Fitting an antibody to a phosphocarrier protein

How does an antibody cover exposed hydrocarbon without stranding the charged and polar groups beside it? That is the problem posed by this largely helical site on a phosphocarrier protein from the Terrabacteria group. The binder is an antibody Fv, a pair of heavy and light variable domains.

Target sequence: MEQCKYVITDELGIHARPAGQLVQLAGKFACELRLVNAQGEQCDLRQVFKVLSLGVRCGDQVTVVADGVDESAACAALQAFLRENL

Starting design: VH: QVQLVQSGAEVKKPGSSVKVSCKASGYFDPSDVLHWVRQAPGQGLEWIGWILPRPGVTEYNEKFKGKATITADESTNTAYMELSSLRSEDTAVYYCARTVEGEYLKYWGQGTLVTVSS VL: DIQMTQSPSTLSASVGDRVTITCRSSQSFNEGLGDRYLEWYQQKPGKAPKLLIYKTSNLQSGVPARFSGSGSGTEFTLTISSLQPDDFATYYCFQSYAVYFTFGQGTKVEVK

Backbone model:
Amino acid sequence: MEQCKYVITDELGIHARPAGQLVQLAGKFACELRLVNAQGEQCDLRQVFKVLSLGVRCGDQVTVVADGVDESAACAALQAFLRENL
Amino acid sequence: QVQLVQSGAEVKKPGSSVKVSCKASGYFDPSDVLHWVRQAPGQGLEWIGWILPRPGVTEYNEKFKGKATITADESTNTAYMELSSLRSEDTAVYYCARTVEGEYLKYWGQGTLVTVSS
Amino acid sequence: DIQMTQSPSTLSASVGDRVTITCRSSQSFNEGLGDRYLEWYQQKPGKAPKLLIYKTSNLQSGVPARFSGSGSGTEFTLTISSLQPDDFATYYCFQSYAVYFTFGQGTKVEVK
């Protein structure tokens, strides 16, 4: 199991378009993937509407949790996406 | 179980607007999304847009941006779709549909016929 | 946006026939895991659509075992192994990839 953390900088937080792109990227990996919000609520990172329901805002820290055969590659890719787009 | 009940049929003149309601009964997961779908007479299904009532996020098919406005009232468990500047080609049955576990459209309303005629 | 093209548009068949409907997407989605966002719906005249299959191949509760789905990448199929009278209807594929969703144009299965 691997985790990576990121503080959201987008003024709109995790909104629809980047949420969709994040879920599309998550779909390229085999491991289990979860997103955890600042309040500790979590969801399957492959369910875009659950990601949006977390209500992540600008300034919130999120945690990506990856557990499986490609967990390191998944965490690295998802963290890079967050840094570049959110 | 879950039921979606839509408002009744509407007959409208070109240039006017219409607001269709979709009231849900039963429990919904906060991540369950409500979609609007249309079907013109003799035609296929066409996705209009969705709303996630909490936190109030929407997205639309590009074709319907500026035409359709989707809103929801959590207190009454009711979603709305307003169509503006109606034209005869807006004549269709409009469905609401709701996801289960945020994934697929299990529950559908009965449909609302909107007829636009001069 | 992802476009979904169904073939055939209309299919004439008899009870007992094996029926295959194809849905093709304009781009591949879910490479490696890639069938989570493809669904099939059945619609009869005057009725709302009914979910048959989700995640490409999973039968919705109450759907007869004669229905099956398969596919990956850009090509997906719905198969009815032995057509029954209740199966004359229009079938739609649906993609829910990301936040922009698309129905195929539909395939009407009608009595030969």

Binder residues carry H: for the heavy chain or L: for the light chain, and target residues have no prefix. Numbering runs sequentially along each chain. At the site, nonpolar A16, V48, F49 and L52 lie among charged R17, E32, D44, R46 and K50 and polar Q24 and Q47.

All structures here are computed, and every effect on binding is a judgment drawn from those models, with nothing measured. Each step mutates the incumbent, the best design so far, and is compared with it.

1. What does L:V99K, in CDR-L3, do to binding? Prediction: it is strongly deleterious. The valine rests against A16 and V48, whereas the lysine variant cannot be placed on the target with confidence. A long, charged side chain is probably a poor fit for this nonpolar spot. The starting design remains the incumbent.

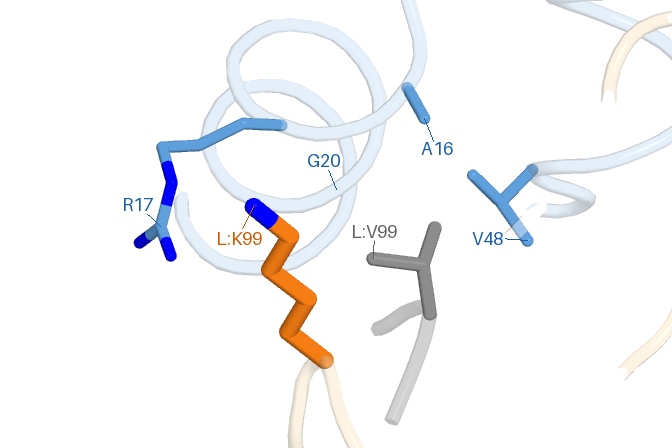
L:V99K overlaid on the incumbent's pose near A16, R17, G20 and V48, with the old side chain gray, the new one orange and target residues blue. Dashes in these pictures mark polar contacts in a single prediction; the text goes by what most predictions agree on, which may be fewer bonds.

2. How does H:L52T fare in CDR-H2? Prediction: the variant binds far worse and is dropped. The binder's leucine lies against the target's own L52, and with threonine no reliable complex emerges. Shorter and more polar, threonine plausibly cannot maintain that hydrophobic contact.

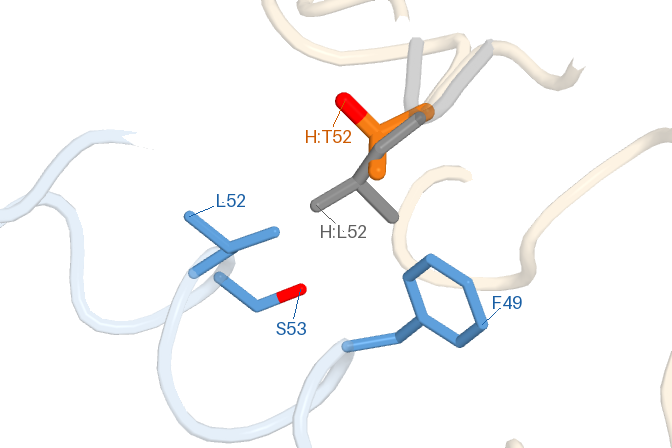
H:L52T overlaid on the incumbent's pose beside the target's F49, L52 and S53.

3. What follows from L:F101L, in CDR-L3? Prediction: computed binding goes down sharply, so phenylalanine stays. Its ring packs against F49, while the leucine variant has no trustworthy pose. Leucine is hydrophobic too, which suggests that the size or flat shape of the ring matters.

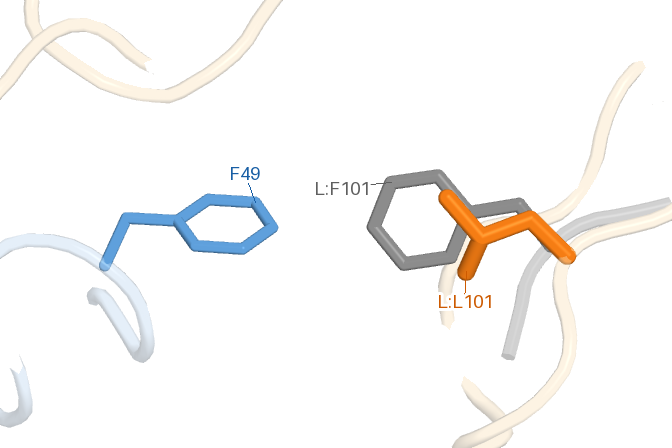
L:F101L overlaid on the incumbent's pose next to F49.

4. What is the effect of H:V57E, in CDR-H2? Prediction: it is beneficial. Valine only grazes A16, but glutamate lies against H15 and A16 and hydrogen-bonds to the A16 backbone. A carboxylate can accept a bond from a backbone NH, which valine's side chain cannot, and this likely explains the gain. The variant becomes the incumbent.

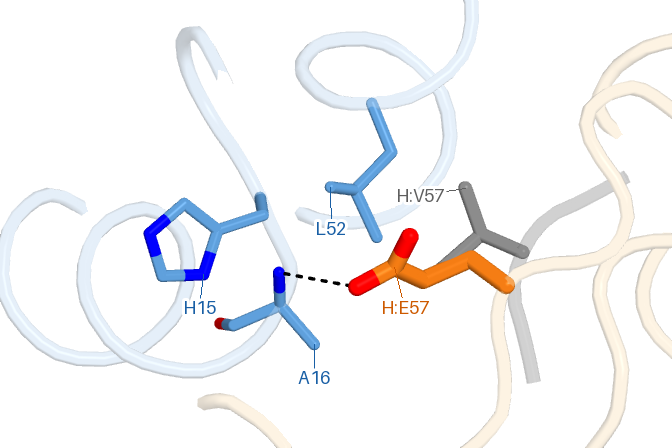
H:V57E with the target's H15, A16 and L52.

5. What happens with H:E101G + L:E31G, in CDR-H3 and CDR-L1? Prediction: the pair is neutral, and the incumbent stands. H:E101 uses its backbone to hydrogen-bond with K50, which the glycine merely brushes. L:E31 loses its faint contact with G27 and K28. Elsewhere, the salt bridge from L:R36 to D44 disappears while L:V99 settles against A16. Either these changes offset each other or none matters much here.

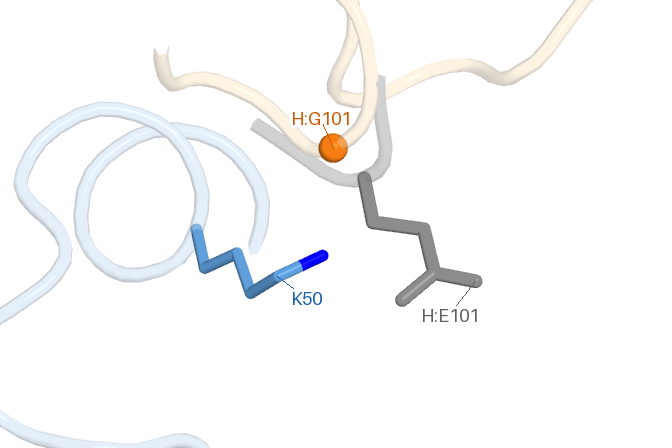
H:E101G beside K50.

6. How does the design respond to H:S31R + H:W50F, in CDR-H1 and CDR-H2? Prediction: it ranks far worse, and neither mutation is kept. In the incumbent, the serine sits against K50 and the tryptophan spans A16, F49 and L52. The variant's placement is uncertain. Arginine could repel K50, and phenylalanine would cover less nonpolar surface, but this step cannot separate the two.

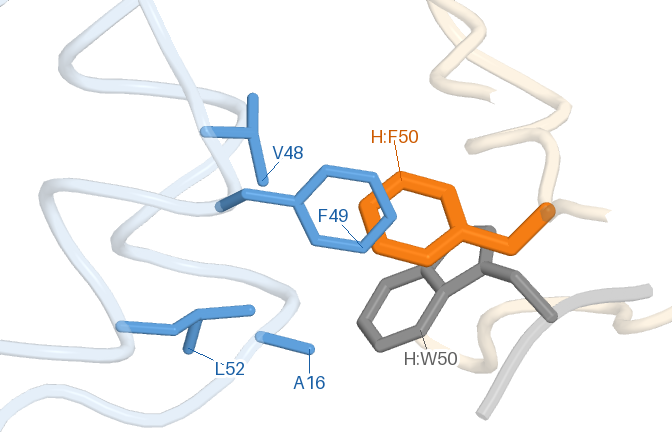
H:W50F among the target's A16, V48, F49 and L52.

7. What about H:L52Q + L:Y37W, in CDR-H2 and CDR-L1? Prediction: binding weakens greatly, and the pair is discarded. No dependable pose is found. Glutamine puts a polar group where leucine met the target's L52, echoing step 2. Tryptophan lacks the hydroxyl with which L:Y37 presumably bonds to the R46 backbone. Either mutation, or both, could be responsible.

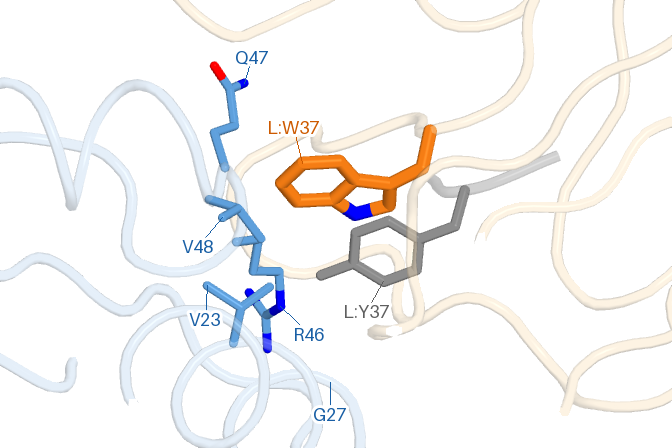
L:Y37W with V23, G27, R46, Q47 and V48.

8. Where does H:R54K, in CDR-H2, leave the design? Prediction: computed binding is essentially unchanged. Neither side chain has a lasting contact with the target, and the positive charge is preserved, so there is little for the interface to register. The incumbent keeps its arginine.

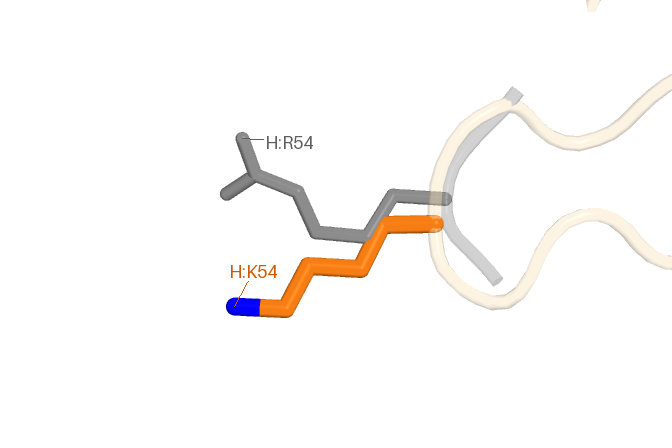
H:R54K, with no target residue near enough to be drawn.

9. What comes of H:S31I + H:E57T + L:E31Q, spread over CDR-H1, CDR-H2 and CDR-L1? Prediction: the combination is strongly deleterious and is set aside. The model cannot settle on a complex. Isoleucine adds branched bulk beside K50, threonine removes the carboxylate that reached the A16 backbone, and glutamine neutralizes a residue that scarcely meets G27 and K28. The first two seem likelier causes, though none is tested alone.

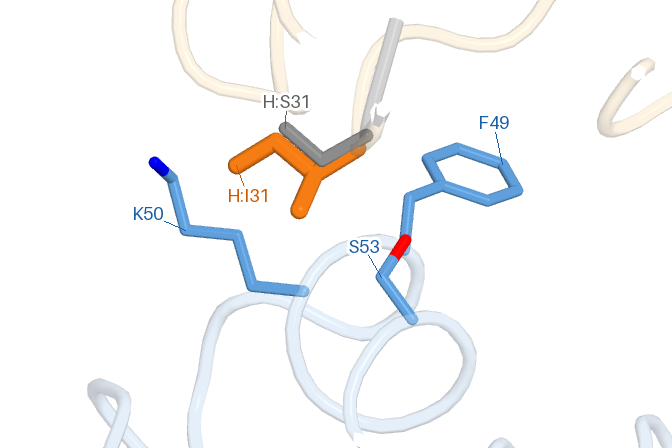
H:S31I overlaid on the incumbent's pose near F49, K50 and S53.

10. How does L:F101I perform in CDR-L3? Prediction: it binds worse, so phenylalanine is retained. Isoleucine keeps no stable contact with the target, giving up the packing on F49, and L:A98 comes away from G20. New contacts from H:L52 to S53 and L:L33 to G27 apparently do not compensate. Together with step 3, this suggests that an aliphatic side chain is no substitute for the ring.

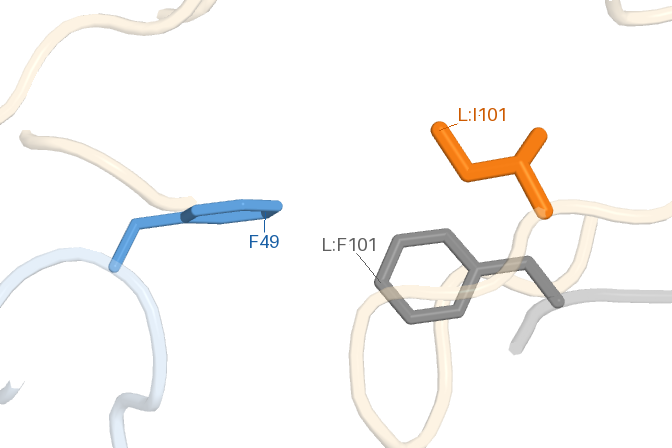
L:F101I next to F49.

11. What does H:E101Y bring to CDR-H3? Prediction: computed binding goes down, and the mutation is dropped. The backbone hydrogen bond to K50 gives way to a glancing touch, and the binder shifts on the target. L:R36 loses D44 and L:A98 loses G20. That salt bridge also vanished in the neutral step 5, so the wider displacement, perhaps caused by the bulky ring, is the more plausible explanation.

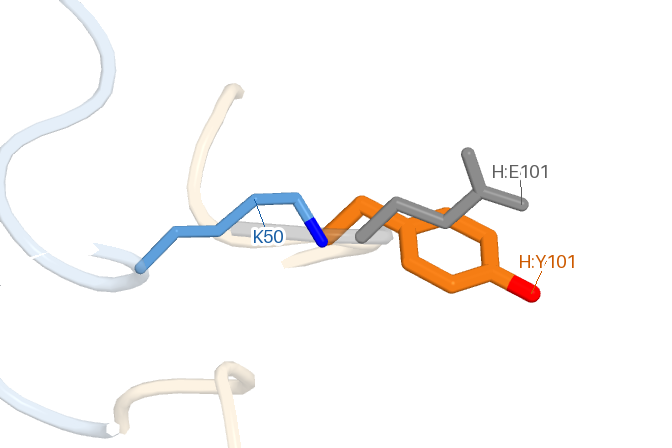
H:E101Y beside K50.

12. What is the result of H:P55R, in CDR-H2? Prediction: it strengthens binding. Proline has no persistent target contact, whereas arginine hydrogen-bonds to the backbone of the target's L52. The backbone of H:P30 also bonds to S53, and H:E59 gains packing on A16. Arginine's reach suits an exposed carbonyl, though removing proline may also let the loop adjust. This design takes over as incumbent.

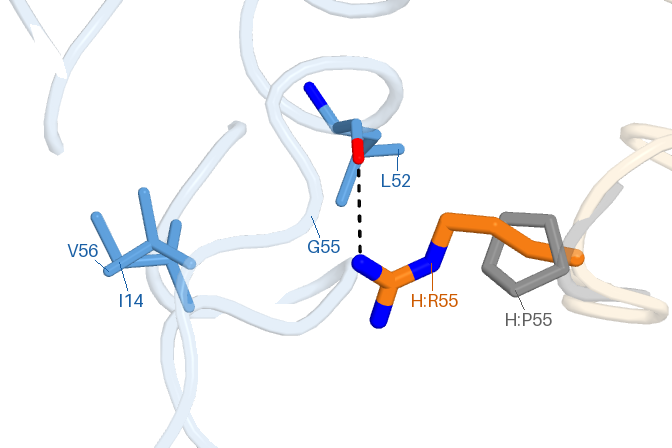
H:P55R with the target's I14, L52, G55 and V56.

13. How do H:S31L + H:E101R + L:G32R act together, in CDR-H1, CDR-H3 and CDR-L1? Prediction: the variant ranks far worse and is not carried forward. Leucine still touches K50 but lacks the hydrogen bond that serine makes in this incumbent. H:R101 loses the glutamate's slight contact with Q47 and K50, possibly through repulsion by the lysine. L:R32 does pack against G27 and A30, and L:N30 bonds to the G27 backbone. However, H:E103 loses its packing on Q47, L:Y97 its bond to the Q24 backbone, and L:Y100 its bond to R17. The losses seem to outweigh the gains, with no single mutation identifiable as the cause.

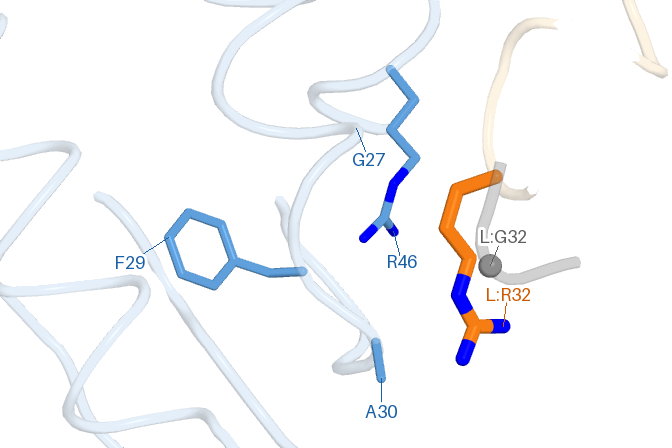
L:G32R near G27, F29, A30 and R46, with the old binder overlaid on the new pose.

14. What do H:S31A + L:A98G do, in CDR-H1 and CDR-L3? Prediction: the pair is beneficial and yields a new incumbent. Alanine gives up the hydrogen bond to K50 but still packs there. Glycine trades packing on G20 and Q24 for light contact with G20, V23, Q24 and V48, while neighboring L:Y97 gains a hydrogen bond from its backbone to Q24. Smaller residues may let the loops sit more snugly against the helices, but the credit cannot be divided.

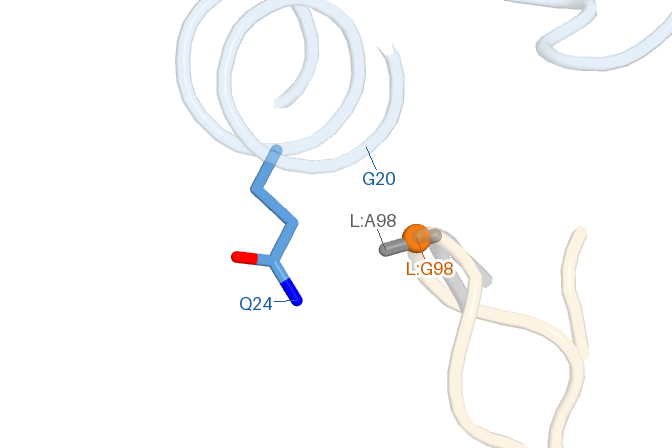
L:A98G facing G20 and Q24.

15. What is the outcome of H:G102D + L:N30S + L:L33R, the first in CDR-H3 and the others in CDR-L1? Prediction: the variant binds better, and all three mutations join the incumbent. Where glycine skimmed F49, aspartate hydrogen-bonds to Q47. Serine loses the asparagine's marginal contact with G27. In place of a leucine that hardly reaches A30 and R46, L:R33 forms a salt bridge with E32, bonds to the A30 backbone and pairs backbone to backbone with G27. It also packs against R46 despite their like charges. Meanwhile, H:E101 forms a salt bridge with K50, and H:E103 exchanges its hydrogen bond to Q47 for one to the V48 backbone. The richer polar network probably accounts for the gain, although no mutation is isolated.

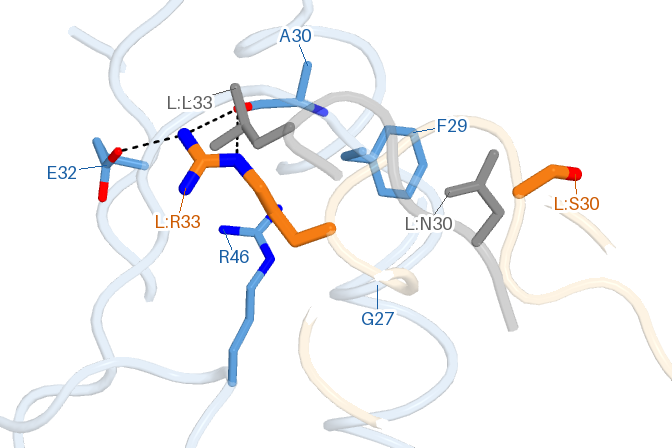
L:L33R + L:N30S near G27, F29, A30, E32 and R46, with the old binder overlaid on the new pose.

16. How does L:G98R fare in CDR-L3? Prediction: computed binding falls steeply, so glycine stays. Arginine packs on Q24 and hydrogen-bonds to it, where glycine only brushed the surface. Yet across the interface, H:A31 loses its packing on F49, H:E59 on A16 and H:E103 on Q47. The large side chain seems to buy a local bond at the cost of the heavy chain's fit.

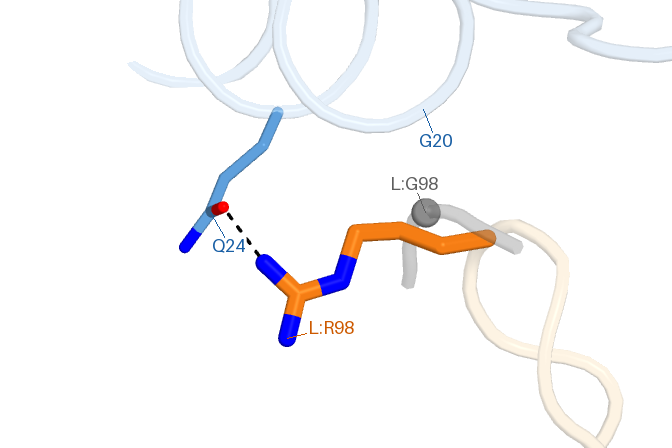
L:G98R facing G20 and Q24.

17. What does H:V33G change in CDR-H1? Prediction: it is neutral, and the incumbent keeps valine. Glycine hardly touches F49, against which valine packs, and H:A31 loses both F49 and K50. But H:H35 now packs on F49, and salt bridges from H:D29 and H:D32 to K50 replace the one from H:E101. Neighboring residues appear to make up the loss.

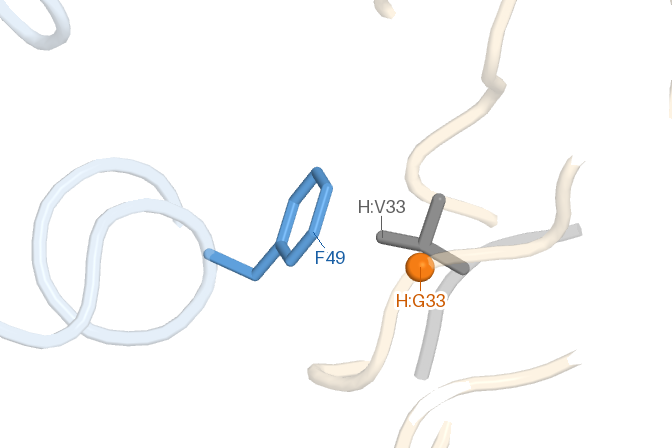
H:V33G next to F49.

The best design overall comes from step 15 and carries H:S31A + H:P55R + H:V57E + H:G102D + L:N30S + L:L33R + L:A98G. It is predicted to bind far better than the starting design, and its interface is modelled with confidence.

Final design: VH: QVQLVQSGAEVKKPGSSVKVSCKASGYFDPADVLHWVRQAPGQGLEWIGWILPRRGETEYNEKFKGKATITADESTNTAYMELSSLRSEDTAVYYCARTVEDEYLKYWGQGTLVTVSS VL: DIQMTQSPSTLSASVGDRVTITCRSSQSFSEGRGDRYLEWYQQKPGKAPKLLIYKTSNLQSGVPARFSGSGSGTEFTLTISSLQPDDFATYYCFQSYGVYFTFGQGTKVEVK

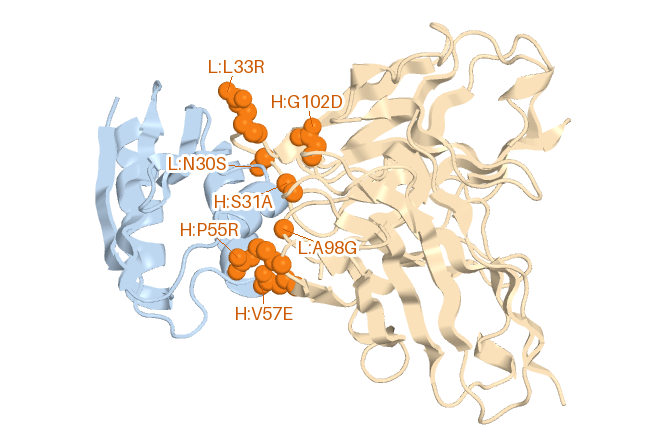
The whole final complex, with the target pale blue, the binder pale orange and side chains that differ from the start shown as orange spheres.

What, then, does this target want? The predictions favor a well-fitted nonpolar center over A16, V48, F49 and L52: valine at L:99, leucine at H:52 and an aromatic ring at L:101. H:W50 spans that patch and L:Y37 bonds to the R46 backbone, so both look worth keeping, though each was changed only alongside another mutation. H:V33 is more dispensable.

Around that center, the predictions favor polar side chains with partners in reach. Glutamate at H:57 for the A16 backbone and arginine at H:55 each help as single mutations, although the arginine's bond to the L52 backbone is not among the final model's contacts. The final design also matches H:E101 with K50, H:D102 with Q47, L:R33 with E32 and L:R36 with D44. Small residues appear to suit L:98 and H:31, though the evidence for H:31 comes entirely from combined mutations.

The predictions argue against lysine at L:99, polar residues at H:52, aliphatic replacements for L:F101, and bulky side chains at L:98, H:101 and probably H:31. They favor a new hydrogen bond when the rest of the interface can hold its fit.